# A nanobody against a GIY-YIG domain protein, change by change

Target, a GIY-YIG domain-containing protein from Pseudomonadota: MPADRTWWLYLIECRGGGIYTGIALDVEKRYQQHVTGKGARYTRMNPPVRLLARRAYPDHRSAAQAERQIKQLAPLEKRQLAIALHNHG

Starting nanobody (VHH): EVQLVESGGGLVQPGGSLRLSCAASGFTLGIFTMSWVRQAPGKGLEWIGRIDLGGNTDYNPSLKSLVTISRDNSKNTLYLQMNSLRAEDTATYYCARSLNGIPEPDYWGQGTTVTVSS

Numbering runs sequentially along each chain, without an antibody scheme. All structures and outcomes here were computed, and none was measured in an experiment.

The site was largely helical. The target's Ala66, Gln69 and Ile70 lay in one helical stretch, followed by Leu73 in a loop and another helical stretch bearing Glu77, Gln80, Leu81, Ala84, Leu85 and His88. A strand supplied Arg55, with Tyr57 just beyond it. The nanobody's CDR1 loop faced the region around Leu81, CDR2 met Gln69, and CDR3 reached Arg55, Tyr57, Leu85 and His88. Each round modified the baseline, meaning the best design so far.

## Round 1: F32L and N100H

Phe32 in CDR1 rested against the target's Leu81 and Ala84, while Asn100 in CDR3 made a backbone hydrogen bond to its Tyr57. With F32L and N100H, predicted affinity fell sharply, and the start remained the baseline. The variant could not be placed reliably, so its contacts offered no explanation.

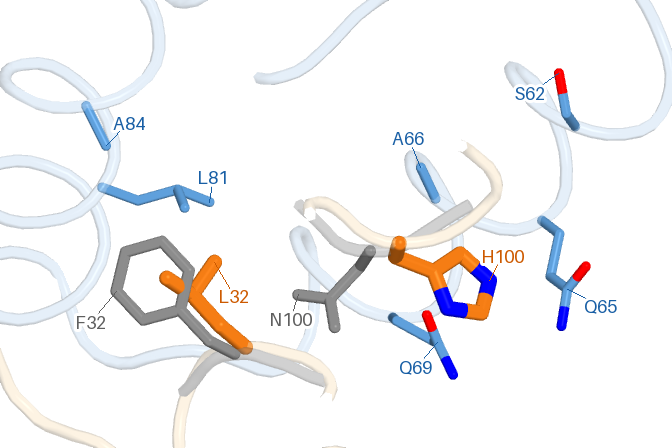
F32L and N100H laid onto the earlier pose, with old side chains gray, new ones orange, and target residues, including Gln69, Leu81 and Ala84, blue. Throughout, dashed lines are the polar contacts of just the one model drawn; the text counts only contacts that most of the models share.

## Round 2: G30R

Gly30 in CDR1 had no consistent contact with the target. G30R scored above the baseline and was carried forward. The arginine formed a salt bridge with the target's Glu77, and the gain probably came from its long, positively charged side chain reaching a carboxylate that glycine could not.

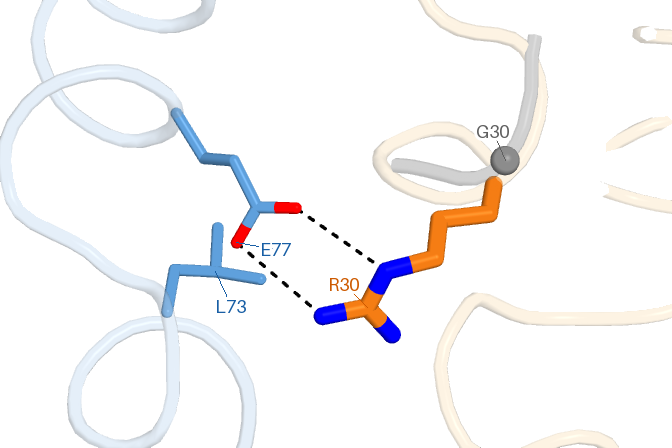
G30R beside the target's Leu73 and Glu77.

## Round 3: R30V

R30V replaced the arginine paired with the target's Glu77 by a short, branched hydrocarbon. The modelled interaction became much weaker, and Arg30 stayed. No dependable pose emerged. Valine cannot form a salt bridge, and its branching may also have strained the loop.

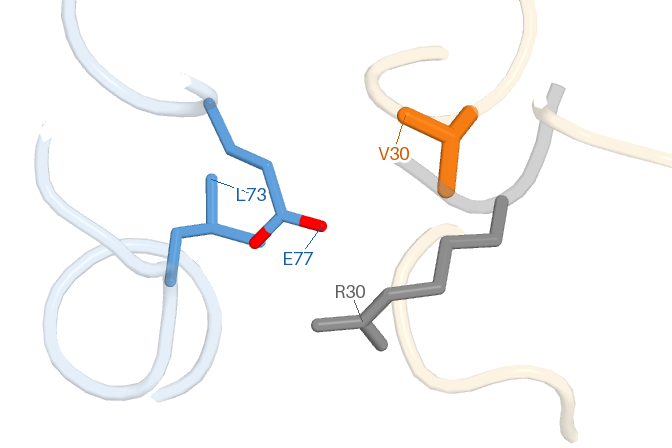
R30V with the target's Leu73 and Glu77.

## Round 4: L53I and L99V

In the baseline, Leu53 in CDR2 touched the target's Gln69 and Leu73, and Leu99 in CDR3 touched its Arg55, Leu85 and His88. The calculation favored L53I with L99V, and both were kept.

Ile53 retained only the target's Leu73 and Val99 only its Leu85, while the binder's Ile31 lost contact with Leu81. This sparser packing did not explain the gain, and neither change could be credited alone.

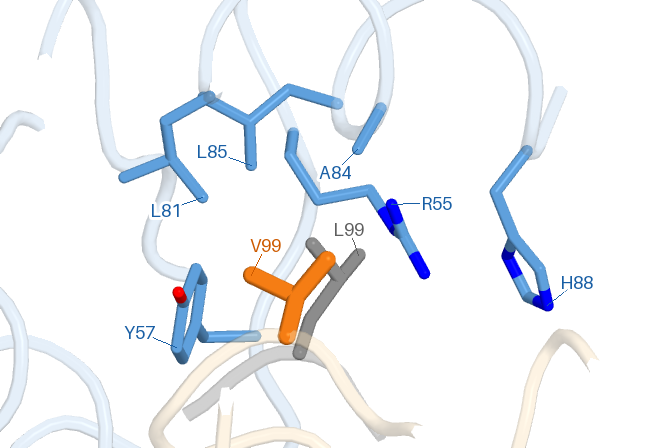
L99V among the target's Arg55, Leu81, Leu85 and His88.

## Round 5: V99F and N100S

The binder's Val99 touched just Leu85 on the target, and neighboring Asn100 held the backbone hydrogen bond to Tyr57. Predicted affinity rose with V99F and N100S, making this the new baseline.

Phe99 spread across the target's Arg55, Leu81, Ala84, Leu85 and His88. Ser100 kept the backbone bond, fitted against Ala66 and hydrogen-bonded to Gln69. Elsewhere, the binder's Ile31, Asp52 and Ile53 gained packing with Leu81, Gln69 and Ile70 respectively, although its Thr28 lost a backbone bond to Gln80 and its Phe32 left Leu81. The ring plausibly filled a largely nonpolar patch while serine suited a tighter, partly polar spot, but their contributions were not separated.

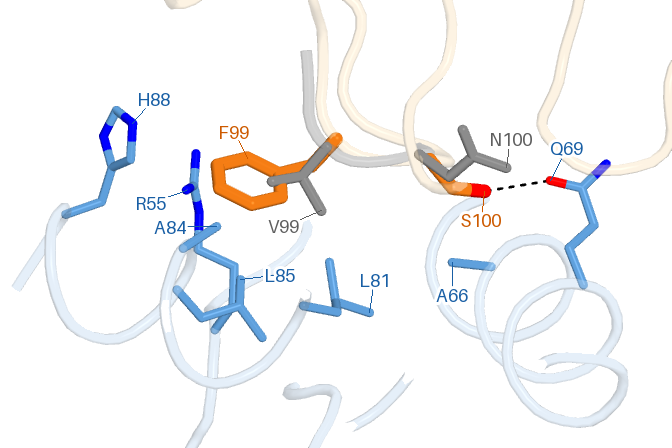
V99F and N100S with the target's Arg55, Ala66, Gln69, Leu81, Leu85 and His88.

## Round 6: D52F and G54T

In CDR2, Asp52 both touched and hydrogen-bonded to the target's Gln69, which Gly54 only grazed. D52F with G54T left predicted affinity about level, so the baseline stood. Both new side chains lay against Gln69, and the binder's Arg30 added packing with Glu77. The extra contact may have offset the lost hydrogen bond.

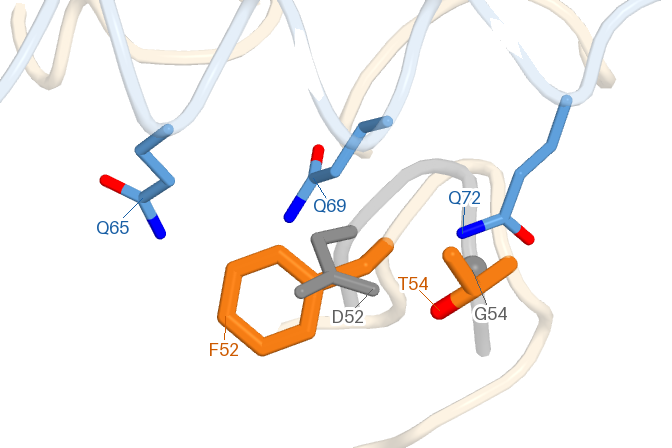
D52F and G54T near the target's Gln65, Gln69 and Gln72.

## Round 7: I31L and F99V

Ile31 in CDR1 sat among the target's Leu73, Glu77, Gln80 and Leu81, and Phe99 in CDR3 covered the patch around its Leu85. Together, I31L and F99V scored far below the baseline, and the pose was uncertain. Valine had covered little of that patch earlier, so lost packing was a plausible cause, though reshaping position 31 may have contributed.

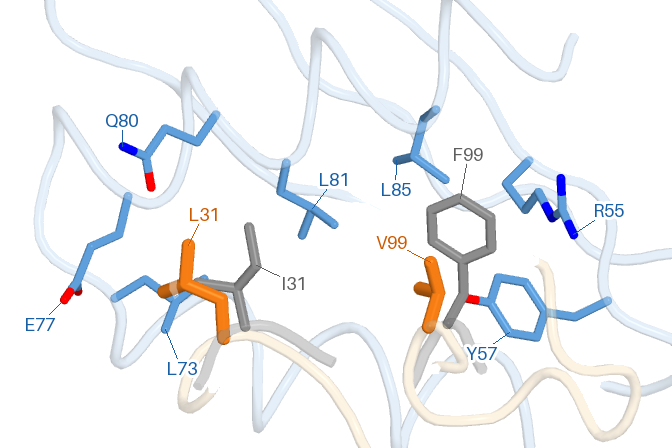
I31L and F99V with the target's Arg55, Leu73, Leu81 and Leu85.

## Round 8: I31V and F99Y

I31V shortened the side chain lying between the target's Leu73 and Gln80, while F99Y added a hydroxyl to the ring touching its Ala84 and His88. The calculation disfavored the pair.

Val31 no longer reached Gln80. Tyr99 hydrogen-bonded to the backbone of Ala84 but stopped packing against that residue and His88, and the binder's Asp106 also lost its packing with His88. The new bond apparently did not repay the packing lost across these positions.

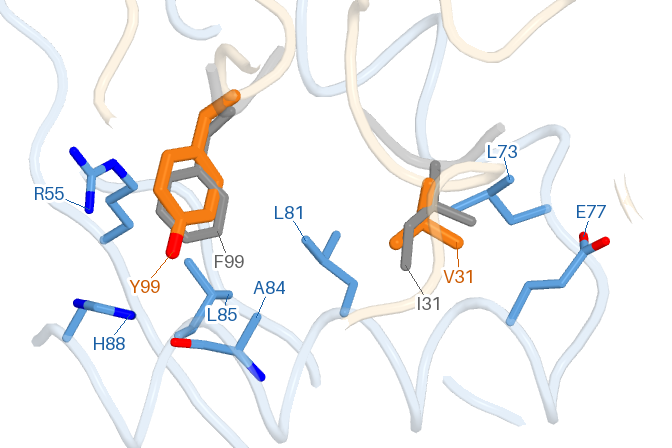
I31V and F99Y against the target's Leu73, Leu81, Ala84 and His88.

## Round 9: I31L and Y107F

I31L moved the branch point of the side chain contacting the target's Leu73, Glu77, Gln80 and Leu81. Y107F removed a hydroxyl from a CDR3 residue with no stable target contact. The modelled interaction got weaker.

Leu31 missed Leu81, which the binder's Phe32 now touched. Phe107 reached the target's Gly89, and the binder's Asp52 lost its packing with Gln69. Isoleucine's shape may fit better than leucine's, although Y107F could share the blame.

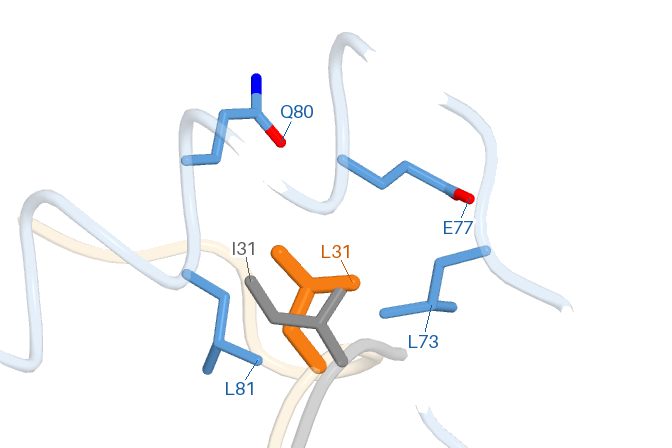
I31L amid the target's Leu73, Glu77, Gln80 and Leu81.

## Round 10: R30K and I102T

The binder's Arg30 paired with Glu77, and Ile102 in CDR3 leaned on the target's Arg55 and Tyr57. After R30K and I102T, predicted affinity fell.

Lys30 preserved the salt bridge and packed against Glu77, whereas Thr102 traded its packing for a hydrogen bond to Arg55. The binder's Phe32 and Asp106 also lost packing with Ala84 and His88 respectively. Since the charge pair survived, reduced nonpolar contact at 102 seemed the likelier cause, but it was not isolated.

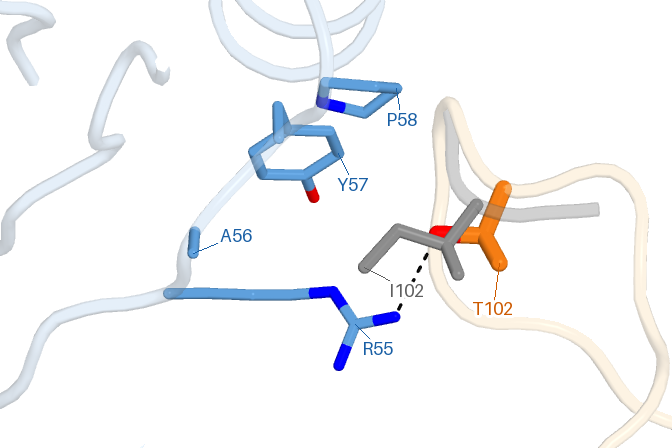
I102T beside the target's Arg55, Ala56, Tyr57 and Pro58.

## Round 11: F99W

F99W enlarged the ring that contacted the target's Arg55, Leu81, Ala84, Leu85 and His88. This variant scored below the baseline. Trp99 kept all those partners except His88, which also lost its packing with the binder's Asp106. The bulkier indole probably fitted that edge of the patch less well, a reminder that a larger side chain need not touch more of the target.

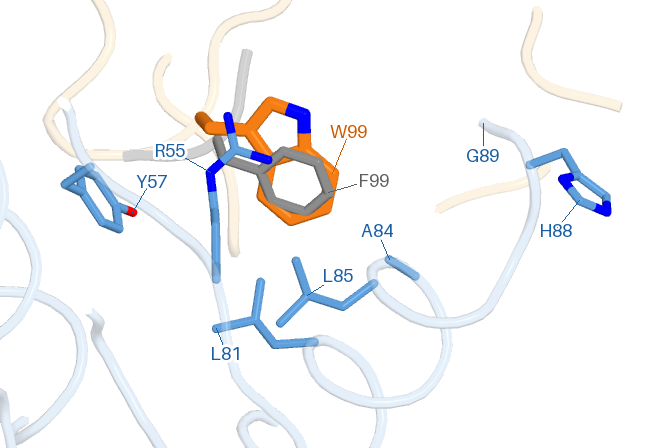
F99W with the target's Arg55, Leu81, Ala84, Leu85 and His88.

## Round 12: G54V and S100H

Gly54 in CDR2 brushed the target's Gln69, while Ser100 in CDR3 touched its Ala66 and bonded to Tyr57 and Gln69. G54V with S100H was strongly disfavored by the calculation.

His100 kept serine's interactions, and both new residues packed against Gln69, which the binder's Asp52 ceased to do. These contacts hardly accounted for so large a drop, though crowding around Gln69 or loss of glycine's flexibility might.

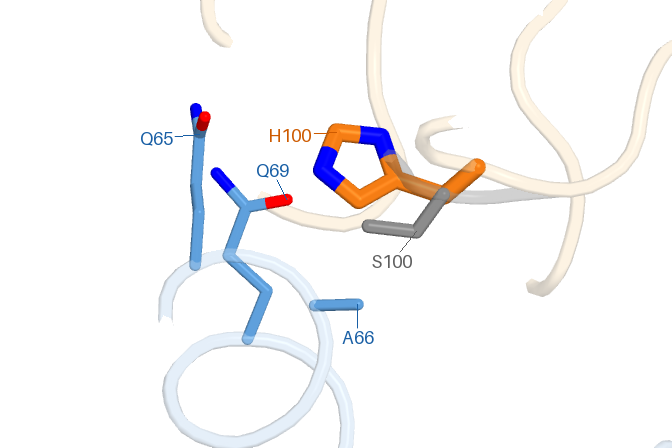
S100H near the target's Gln65, Ala66 and Gln69.

## Round 13: S100F and I102D

In CDR3, Ser100 bonded to the target's Tyr57 and Gln69, and Ile102 rested on its Arg55 and Tyr57. S100F and I102D made the modelled interaction far weaker.

Phe100 kept the backbone bond and touched the target's Gln65, Ala66 and Gln69, but the hydrogen bond to Gln69 was gone. Asp102 exchanged packing for a salt bridge with Arg55, and the binder's Ile53 lost Ile70. Bulk at 100, or the cost of stripping water from a charge at 102, may have outweighed the new ion pair.

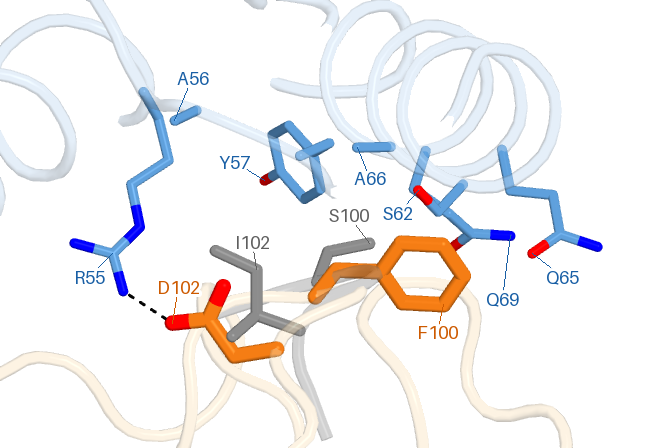
S100F and I102D with the target's Arg55, Tyr57, Ala66 and Gln69.

## Round 14: D52S and R97Y

The binder's Asp52 lay against the target's Gln69 and hydrogen-bonded to it, whereas Arg97 in CDR3 had no persistent target contact. Predicted affinity fell steeply with D52S and R97Y. Without a trustworthy pose, the cause stayed open. Arg97 might support the shape of CDR3, as residues can matter without touching the target.

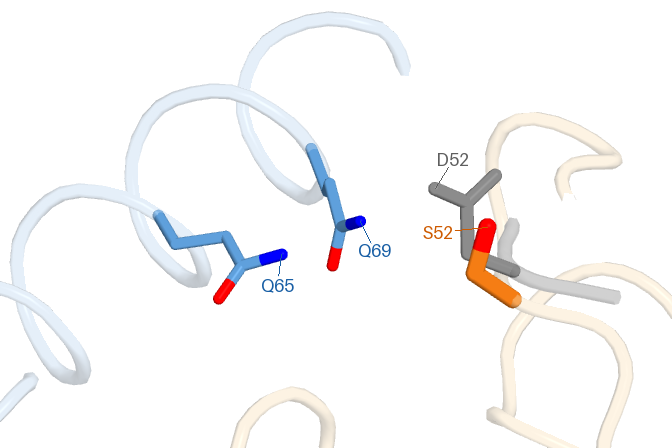
D52S beside the target's Gln65 and Gln69.

## Round 15: I53T and R97Q

I53T put a smaller, polar residue where isoleucine met the target's Gln69, Ile70 and Leu73, and R97Q neutralized a binder residue lacking regular target contact. The pair scored far below the baseline and gave no clear binding arrangement. Lost nonpolar packing, a disturbed CDR3, or both could have been responsible.

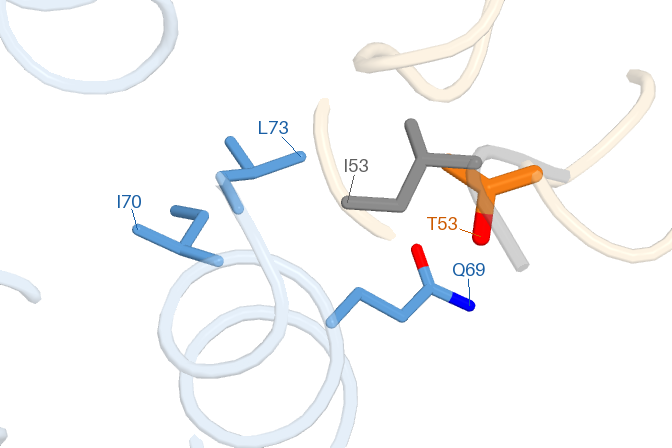
I53T with the target's Gln69, Ile70 and Leu73.

## Round 16: F99S

F99S removed the ring spanning the target's Arg55, Leu81, Ala84, Leu85 and His88. The calculation heavily disfavored it. Although the variant could not be positioned with confidence, this lone change tied the loss to position 99, where serine was presumably too small and polar to cover the patch.

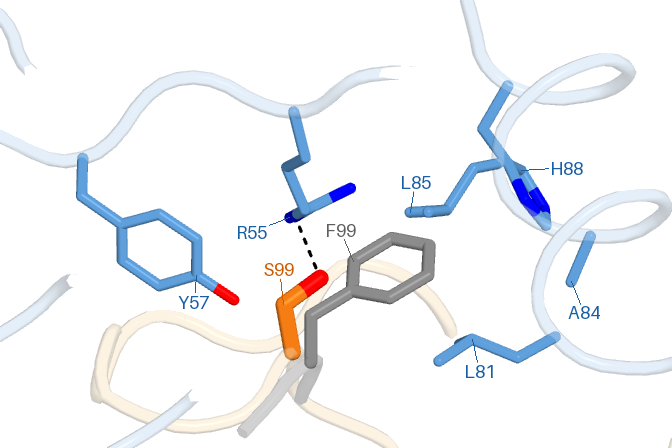
F99S among the target's Arg55, Leu81, Leu85 and His88.

## Round 17: I53Q

I53Q introduced an amide where the binder's isoleucine contacted Gln69, Ile70 and Leu73 of the target. The modelled interaction weakened greatly.

Gln53 hydrogen-bonded to the backbone of Gln69 and still touched that residue and Leu73, but lost Ile70. The binder's Asp52 lost packing with Gln69, while its Phe32 regained Leu81. A polar group seemed a poor substitute for hydrocarbon here, even with a bonding partner.

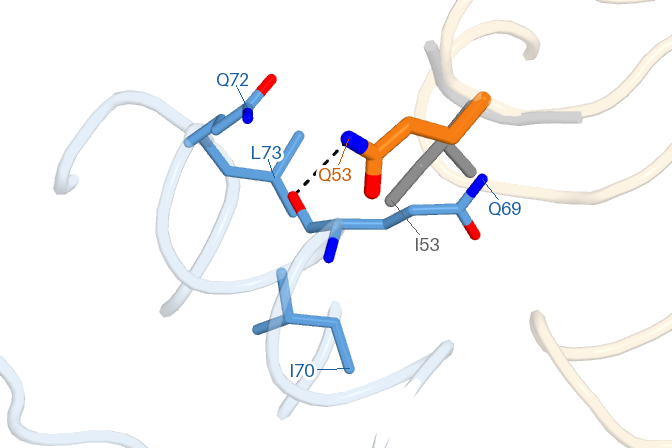
I53Q near the target's Gln69, Ile70, Gln72 and Leu73.

## Round 18: T28D and I31T

In CDR1, Thr28 hydrogen-bonded to the target's Gln80, and Ile31 nestled among its Leu73, Glu77, Gln80 and Leu81. T28D with I31T brought a large fall in predicted affinity, and no reliable pose was found. Threonine may have matched the leucines poorly, or aspartate may have been repelled by the target's Glu77.

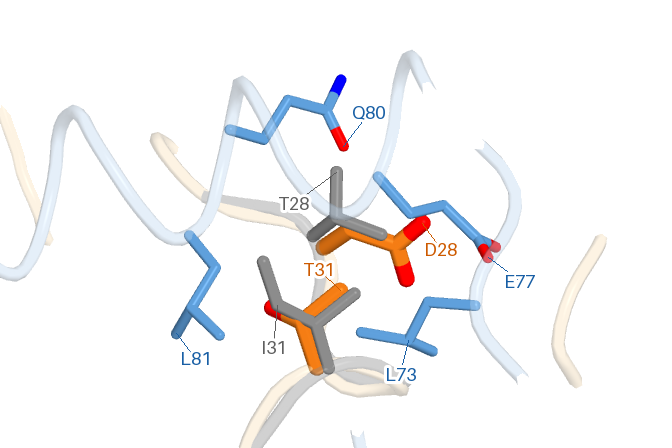
T28D and I31T laid onto the earlier pose, with the target's Leu73, Glu77, Gln80 and Leu81.

## Round 19: I53S

I53S cut back the side chain resting on the target's Gln69, Ile70 and Leu73. It scored far below the baseline. Ser53 only skimmed Gln69, and the binder's Ile31 also lost Leu73. As with glutamine and threonine, the result suggested a need for nonpolar bulk at 53, perhaps partly to help seat CDR1.

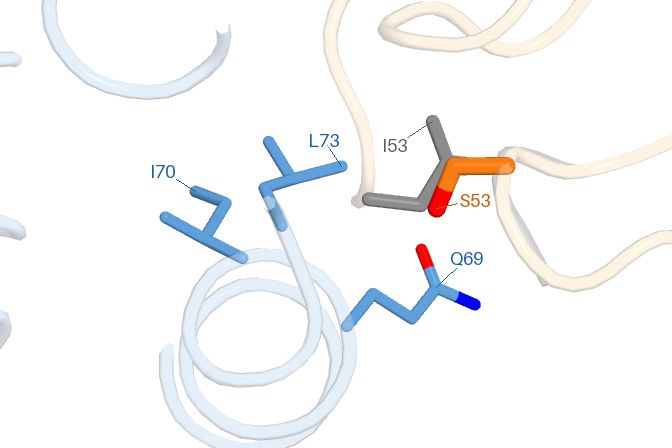
I53S beside the target's Gln69, Ile70 and Leu73.

## The resulting design

The best design was the baseline set in round 5, carrying G30R, L53I, L99F and N100S relative to the start. Its predicted affinity was far higher than the starting nanobody's, and its interface was modelled with confidence.

Final sequence: EVQLVESGGGLVQPGGSLRLSCAASGFTLRIFTMSWVRQAPGKGLEWIGRIDIGGNTDYNPSLKSLVTISRDNSKNTLYLQMNSLRAEDTATYYCARSFSGIPEPDYWGQGTTVTVSS

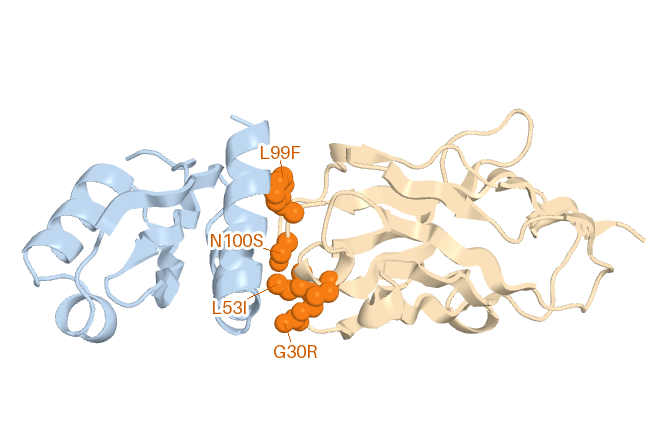
The whole final complex, with the target pale blue, the binder pale orange, and side chains that differ from the start as orange spheres.

## What this target wants from a binder

The predictions favored well-fitted nonpolar side chains on all three binder loops. Single changes gave the clearest evidence: phenylalanine at 99 suited the patch around the target's Leu81, Leu85 and His88 better than tryptophan or serine, and isoleucine at 53 suited its Ile70 and Leu73 better than glutamine or serine. Isoleucine also appeared preferable at 31, against the target's Leu73 and Leu81, and at 102, against its Arg55 and Tyr57, though that evidence came from paired changes.

Around this core, the calculation favored arginine at 30, opposite the target's Glu77. The best design also kept a small serine at 100, bonded to the target's Tyr57 and Gln69, and hydrogen bonds from its own Thr28 and Asp52 to Gln80 and Gln69 respectively.

The predictions argued against valine at 30, polar residues at 53 and 99 and, less certainly, bulky residues at 100 or replacement of the binder's Arg97. Above all, they disfavored giving up close nonpolar packing in exchange for a new hydrogen bond or salt bridge.